Biochemist: The target is an ArsR family transcriptional regulator from Pseudomonadota, with this sequence: MAIPLPAEGQPAVIKTDETFESAAELFRVMSAPMRLKIINCLCDGEKNVSYLLTRVHTTQPNMSQHLNTLYQAGLVAKRREGVQIFYRIADQRIVAICEAVCHDIAAKAAS

The starting nanobody, numbered sequentially rather than by an antibody scheme, is: QVQLQESGGGLVQPGGSLRLSCAASGFTFSSYSMFWVRQAPEKGLEWVSSIFLLTGSTYYKDSVKGRFTVSRDNAKNTLYLQMNSLKPEDAAQYYCARLRLFAPPPELFGYRGQGTQVTVSS

In silico complex, binder last:
């Protein structure tokens, strides 16, 4: 179950062990370089597995395992079109987290 | 397909002001942080300002802080840069950008438009 994105300008208040556990799971799922590469590919719109394999250098079984990990965590969604399965970002917070990490890199390059 | 189109550049005197606009399409604009970058002739791409999605926080390169203001209008899919107290060193081609996550600079700002020229001269 994905945690709803809070309204802009109102930070979430973490008050229970369940909220801490949910946040920790999000970070755990995001902590793999392979899954970050997949997230990056999906920022341009939904993609099928064949497309992802042209961009992310790994085997099809390993790709499917990572996609399933992202899907079960609620971070991506999927739809079937014929024999193809397309994935898309379902939780926009993962994009915002990646942007925050990259901003430090951008600021250092400009200085 | 990500499309960004900058406008509002022009010729101003030192101390003058300009307001740049960036029309976005081909993606859900409100779902991404946005950036202003610039490039002077024969120089590299330089980060100018950022506005972050979740917090709405704005960030500025030190040399423009206090003079430039970034803002966005999600209903119009438009990013703005208000530039006050312009100096000759601000003259450049200005681009709005969406990050190409985890790319090294300058590829980090890989989603950008054609740019708009700002010229500062008396």
């Amino acid at each position: 179950m994905a945690i709803p994105l809070p309204a802009e300008g109102q930070p979430a208040v973490i008050k229970t062990d369940e909220t801490f556990e949910s946040a920790a799971e999000l970070f755990r799922v995001m902590s793999a370089p392979m899954r970050l590469k997949i997230i990056n590919c999906l920022c341009d719109g939904e993609k099928n597995v064949s497309y992802l394999l042209t961009r992310v250098h790994t085997t099809q079984p390993n790709m499917s395992q990572h996609l399933n990990t992202l899907y079960q965590a609620g971070l991506v969604a999927k739809r079937r079109e014929g024999v193809q399965i397309f994935y898309r970002i379902a939780d926009q917070r993962i994009v915002a987290i990646c942007e925050a990490v990259c901003h430090d890199i951008a600021a250092k390059a400009a200085s | 397909q990500v499309q960004l189109q900058e406008s509002g550049g022009g010729l101003v005197q030192p101390g003058g002001s300009l307001r740049l606009s960036c029309a976005a399409s081909g993606f859900t604009f409100s779902s991404y942080s946005m950036f202003w970058v610039r490039q002077a002739p024969e120089k590299g791409l330089e980060w100018v300002s950022s506005i972050f999605l979740l917090t709405g926080s704005t960030y500025y390169k030190d040399s423009v802080k206090g003079r430039f203001t970034v803002s966005r209008d999600n209903a119009k899919n438009t990013l703005y840069l208000q530039m006050n107290s312009l100096k000759p060193e601000d003259a450049a081609q200005y681009y709005c950008a969406r990050l190409r996550l985890f790319a090294p600079p300058p590829e980090l700002f890989g989603y950008r438009g054609q740019g708009t020229q700002v010229t500062v001269s008396s």

Structural biologist: Every structure and every effect on binding here is a computational prediction, not a measurement.

Biochemist: How do you rate Phe52→Glu/Leu99→Gly as a modification to the binder?

Structural biologist: Very harmful, most likely. In the parent sequence, Phe52 in CDR2 lies against the target's Glu99, Ala100 and His103, and Leu99 in CDR3 also meets that glutamate. The mutant cannot be placed reliably. Lost packing and charge repulsion are plausible causes, but the two substitutions cannot be separated.

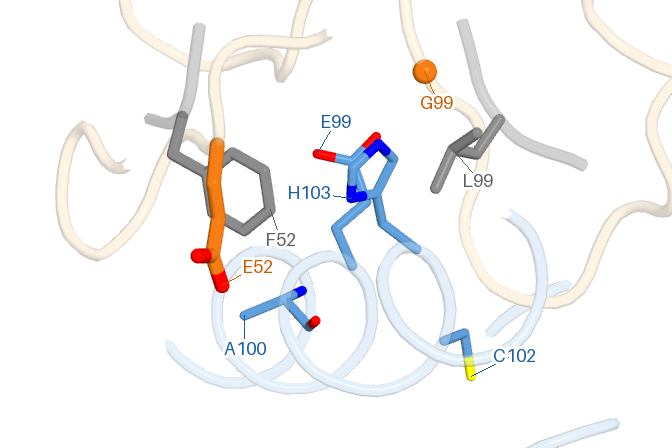
Phe52→Glu/Leu99→Gly, with old side chains in gray, new ones in orange, and target Glu99, Ala100, Cys102 and His103 in blue. Here and below, any dashes link polar atoms that lie close in one sampled model; a bond that most other predictions lack is treated as absent in the text.

Biochemist: Is the effect of Tyr111→His on affinity positive, negative or null?

Structural biologist: About null, as predicted, so the parent sequence stays. This CDR3 tyrosine hydrogen-bonds to the target's Asp44, which histidine only grazes. That bond seems to contribute little.

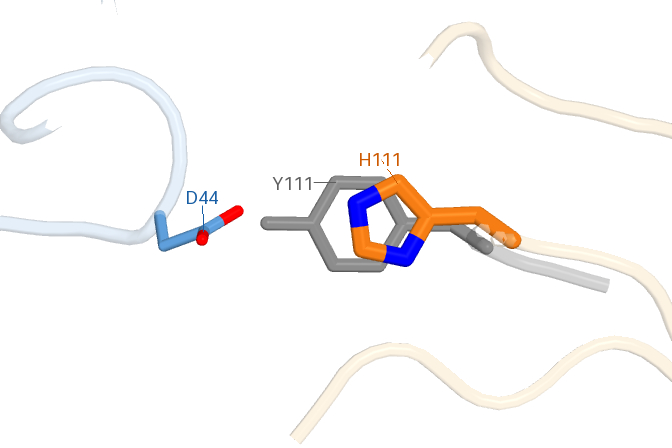
Tyr111→His beside target Asp44.

Biochemist: Is Phe52→Pro/Leu101→Pro tolerated without loss of affinity?

Structural biologist: No, predicted affinity falls. Besides the Phe52 ring, this removes a CDR3 leucine that rests on the target's Cys98, Glu99 and Cys102. No dependable binding arrangement emerges, and either proline might distort its loop.

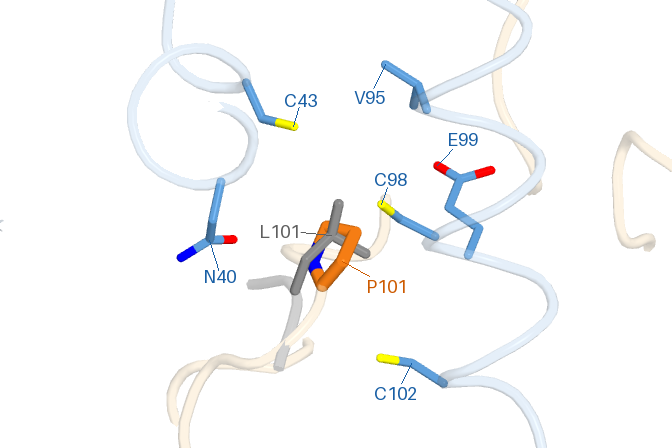
Leu101→Pro near target Cys98, Glu99 and Cys102.

Biochemist: How would you rate Phe102→Met?

Structural biologist: Very harmful, by the prediction. Phe102 in CDR3 fits against the target's Leu36, Cys98 and Cys102, and with methionine the binder's position becomes uncertain. Methionine is hydrophobic too, so I infer that this patch needs the broad, rigid ring.

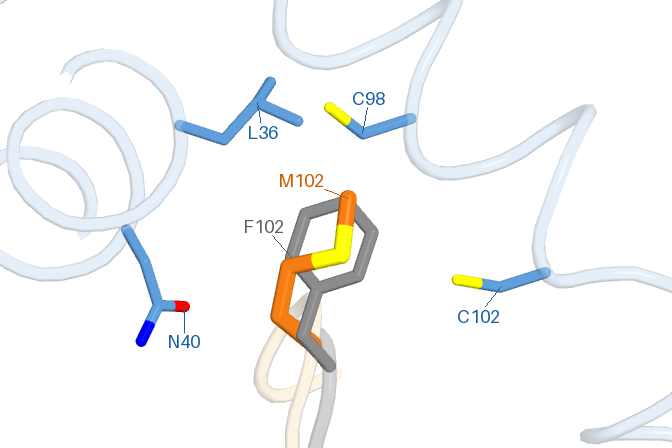
Phe102→Met with target Leu36, Asn40, Cys98 and Cys102.

Biochemist: Which way does Ser31→Asn/Leu108→Ile move affinity?

Structural biologist: The computed effect is positive, and this mutant becomes the parent sequence. Position 31 in CDR1 touches the target's Gln92 before and after. In CDR3, Leu108 meets the target's Cys102 and Ala106, while isoleucine keeps only Ala106. These contacts don't explain the gain or show which substitution supplies it.

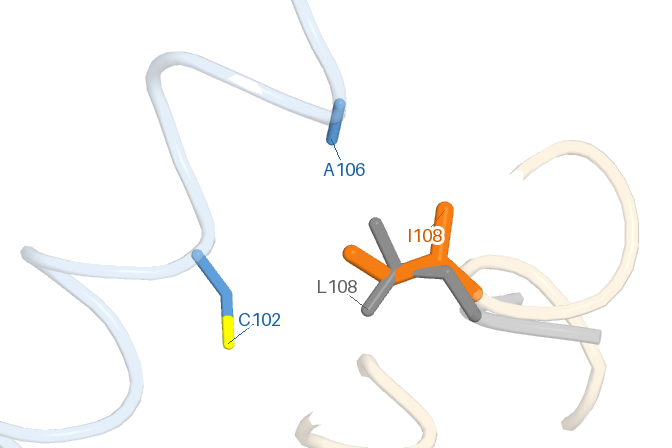
Leu108→Ile beside target Cys102 and Ala106.

Biochemist: Does the binder tolerate Phe52→Ser?

Structural biologist: No, it is expected to lose affinity. The ring covers the target's Ala100 and His103 in this parent sequence, whereas serine makes no lasting contact. It is probably too small to reach across to the helix.

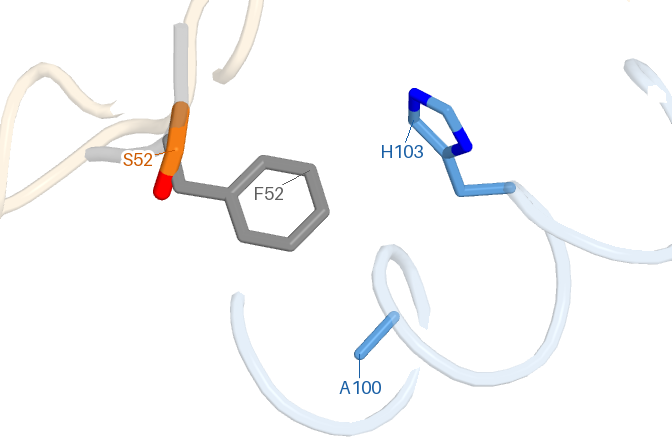
Phe52→Ser with target Ala100 and His103.

Biochemist: What is your rating of Ser50→Glu?

Structural biologist: Harmful, most likely. Ser50 in CDR2 hydrogen-bonds to the target's His103, which glutamate hardly touches. The binder's Phe35 and Phe52 lose that histidine too, suggesting that the longer side chain disrupts a snug site. New contacts elsewhere, including a hydrogen bond from Asn31 to the target's Gln92, apparently don't compensate.

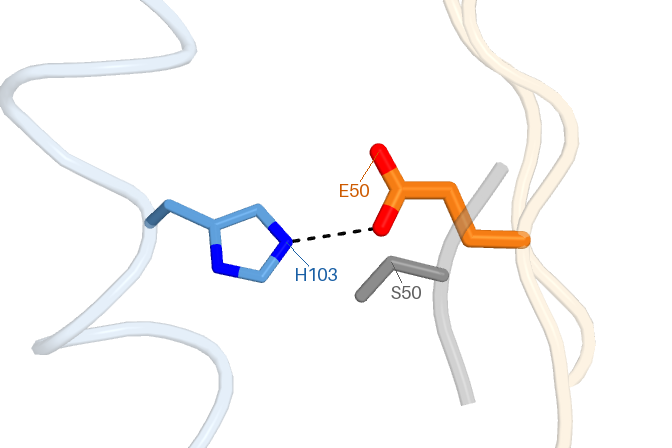
Ser50→Glu next to target His103.

Biochemist: Is Asn31→Leu positive, negative or null?

Structural biologist: Negative for predicted affinity. Both side chains lie against the target's Gln92, and the binder's framework Trp47 even gains contact with target Ala110, so the contacts leave this unexplained. A polar residue may simply suit the spot better.

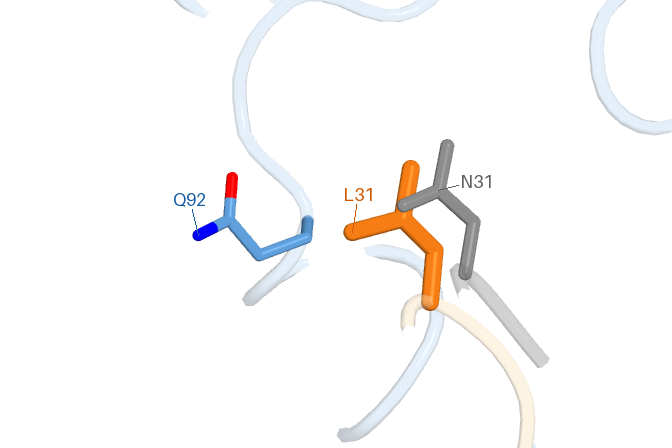
Asn31→Leu beside target Gln92.

Biochemist: Can the binder take Tyr59→Lys/Phe102→Val without losing affinity?

Structural biologist: No, the predicted loss is large. Tyr59 in CDR2 leans on the target's His103, and Phe102 covers the patch around target Leu36. The mutant has no trustworthy placement. That fits the earlier sensitivity of Phe102, although the lysine may contribute.

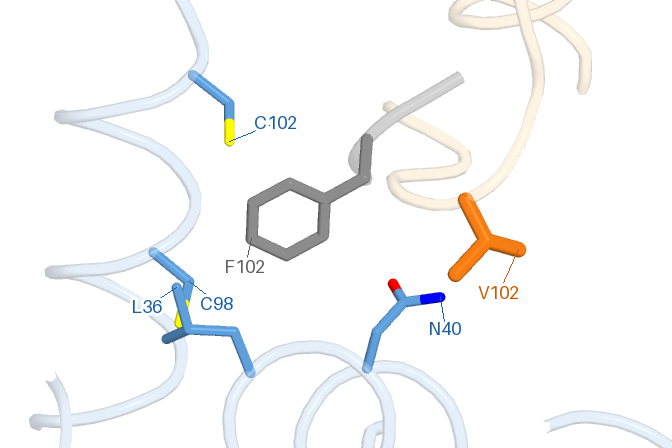
Phe102→Val among target Leu36, Asn40, Cys98 and Cys102.

Biochemist: How does Leu101→Pro rate on its own?

Structural biologist: Very harmful, most likely. Leucine sits against the target's Cys98, Glu99 and Cys102, and proline alone is enough to leave the complex uncertain. It has less reach and restricts the backbone, which could also displace the binder's neighboring Phe102.

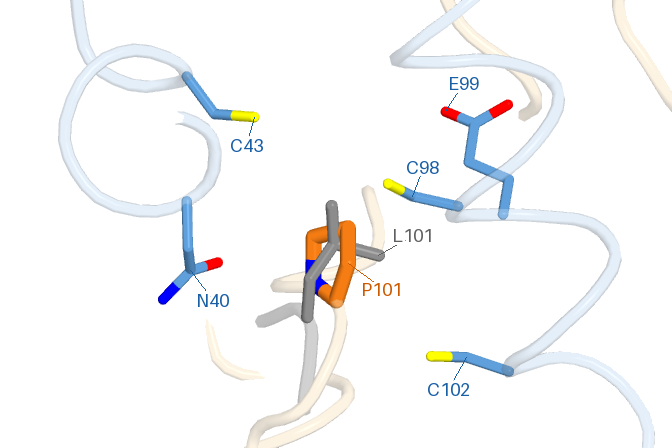
Leu101→Pro facing target Cys98, Glu99 and Cys102.

Biochemist: And the effect of Phe52→Ile/Leu101→Pro?

Structural biologist: Strongly negative in the prediction. The parent sequence uses these residues to cover the target helix between Cys98 and His103, and the mutant finds no convincing fit. Proline alone does comparable damage, so we learn little about isoleucine.

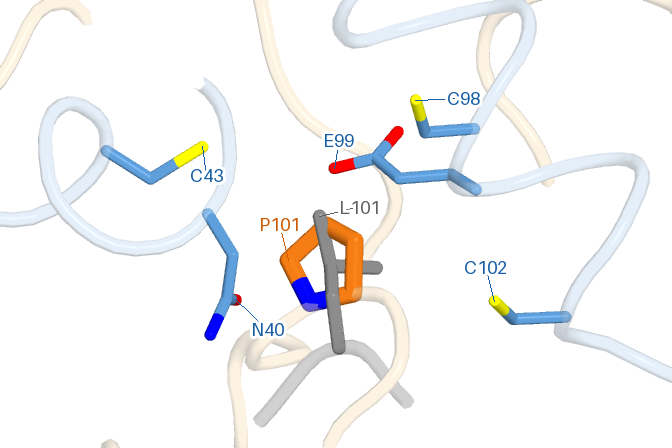
Leu101→Pro with target Asn40, Cys43, Cys98, Glu99 and Cys102.

Biochemist: Is Tyr32→His/Leu53→Phe tolerated?

Structural biologist: Yes, and predicted affinity even improves, making this the parent sequence. Leu53 in CDR2 only brushes the target's Gln92, Ala96 and Glu99, while phenylalanine settles against them and Val95. In CDR1, His32 still touches the target's Cys43 but lacks tyrosine's hydrogen bond to that backbone and its contact with Val95. The fuller packing at 53 probably outweighs those losses.

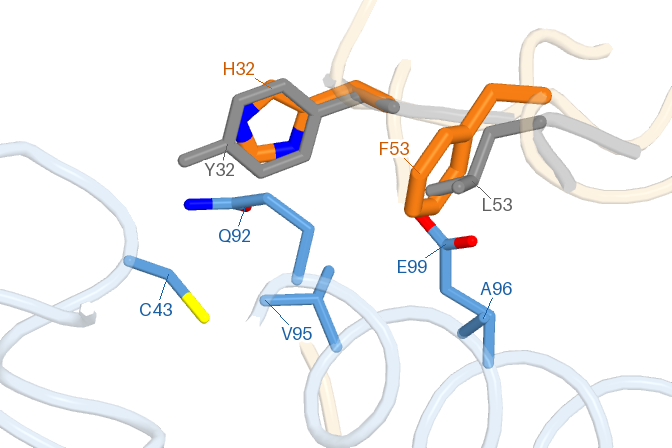
Tyr32→His/Leu53→Phe with target Cys43, Gln92, Val95, Ala96 and Glu99.

Biochemist: How do you rate Asn31→Ser/Pro105→Lys?

Structural biologist: Harmful, most likely. Position 31 keeps its contact with the target's Gln92. Pro105 in CDR3 rests on the target's Ile105 and Ala109, but lysine finds no stable partner. A flexible, charged side chain seems ill suited to that nonpolar surface, though the return to serine may also cost something.

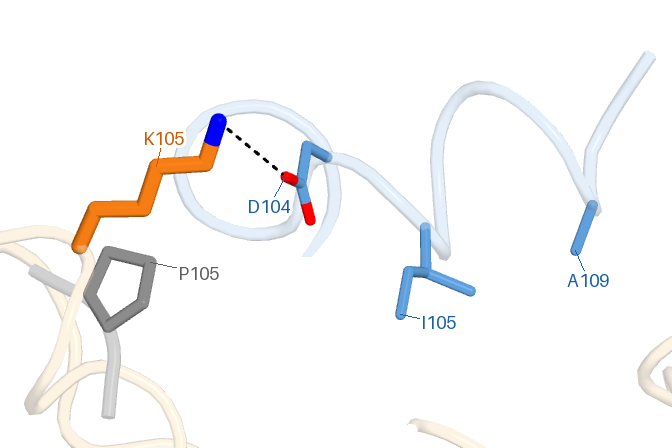
Pro105→Lys near target Asp104, Ile105 and Ala109.

Biochemist: Is Phe52→Leu/Tyr111→Asn positive, negative or null for affinity?

Structural biologist: Negative, as modelled. Where phenylalanine spans the target's Glu99, Ala100 and His103, leucine just skims His103. Asn111 loses the hydrogen bond to target Asp44. Since histidine at 111 makes little difference, I suspect position 52, but this mutant doesn't isolate it.

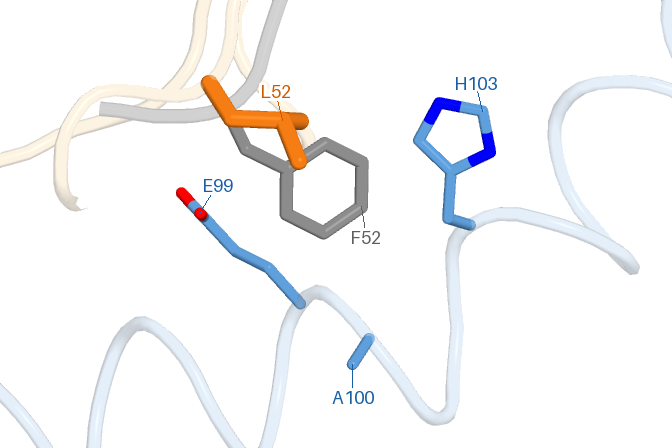
Phe52→Leu beside target Glu99, Ala100 and His103.

Biochemist: Is affinity preserved with Ser33→Leu/Phe53→Ile?

Structural biologist: No, it is predicted to drop sharply. In CDR1, Leu33 keeps the backbone hydrogen bond to the target's Glu99 and lies against Glu99 and His103, but cannot make serine's side-chain bond. Ile53 retains only target Ala96 from the ring's broad footprint. Both the missing polar partner and the reduced packing could matter.

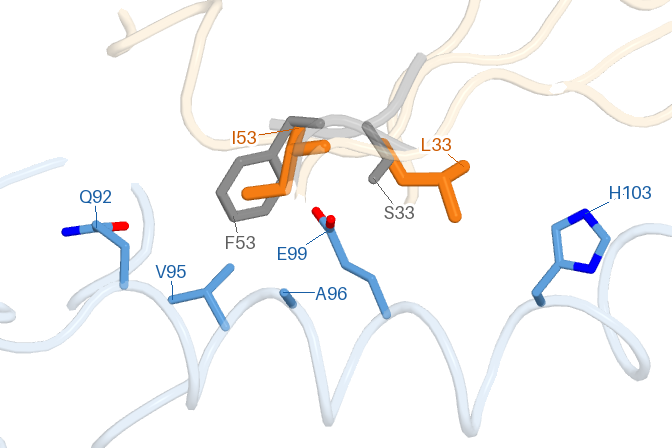
Ser33→Leu/Phe53→Ile with target Gln92, Val95, Ala96, Glu99 and His103.

Biochemist: How would you rate His32→Tyr?

Structural biologist: Beneficial, most likely, and it is carried forward. Histidine only rests against the target's Cys43. Tyrosine restores the hydrogen bond to that backbone and the contact with target Val95, presumably through its longer reach. The binder's Arg98 also regains a bond to the Cys43 backbone, though Leu101 loses contact with target Cys102. With tyrosine back, the earlier paired gain can be credited to Phe53.

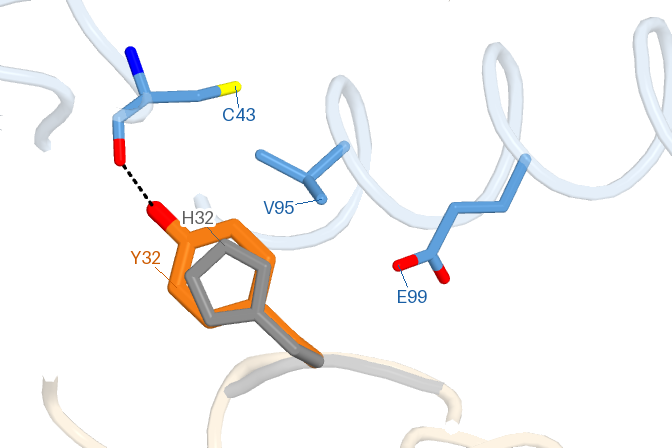
His32→Tyr near target Cys43, Val95 and Glu99.

Biochemist: Which sequence ranks highest overall?

Structural biologist: That mutant, which is Ser31→Asn/Leu53→Phe/Leu108→Ile relative to the start. It has a confidently modelled interface and is predicted to bind far better than the starting nanobody: QVQLQESGGGLVQPGGSLRLSCAASGFTFSNYSMFWVRQAPEKGLEWVSSIFFLTGSTYYKDSVKGRFTVSRDNAKNTLYLQMNSLKPEDAAQYYCARLRLFAPPPEIFGYRGQGTQVTVSS

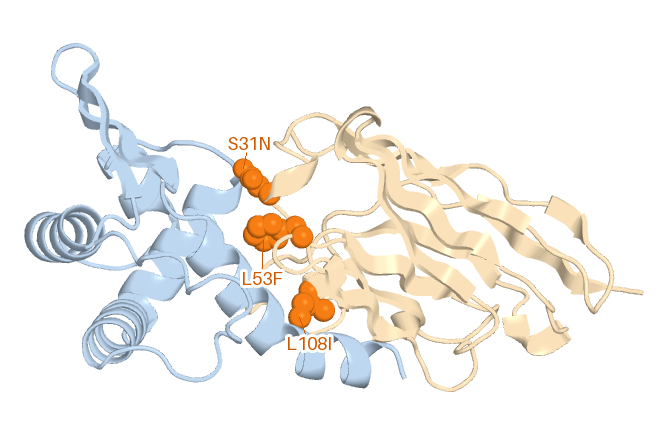
The whole final complex, with the target in pale blue, the binder in pale orange, and side chains that differ from the start as orange spheres.

Biochemist: So what does this target want from a binder?

Structural biologist: The predictions favor aromatic rings laid against its helices: Phe52 at target Ala100 and His103, Phe53 across target Gln92 to Glu99, and Phe102 at target Leu36, Cys98 and Cys102. The binder's Leu101 and probably Pro105 extend that nonpolar contact. They also favor hydroxyl groups of suitable reach, with Tyr32 bonding to the backbone of target Cys43, and the small Ser33 and Ser50 to target Glu99 and His103. Asn31 and Ile108 are favored as a pair, while position 111 accepts histidine.

They disfavor smaller replacements for those phenylalanines, proline at 101, glutamate at 50 and leucine at 31. Leucine at 33 and lysine at 59 or 105 also look risky, though each appears only alongside another substitution.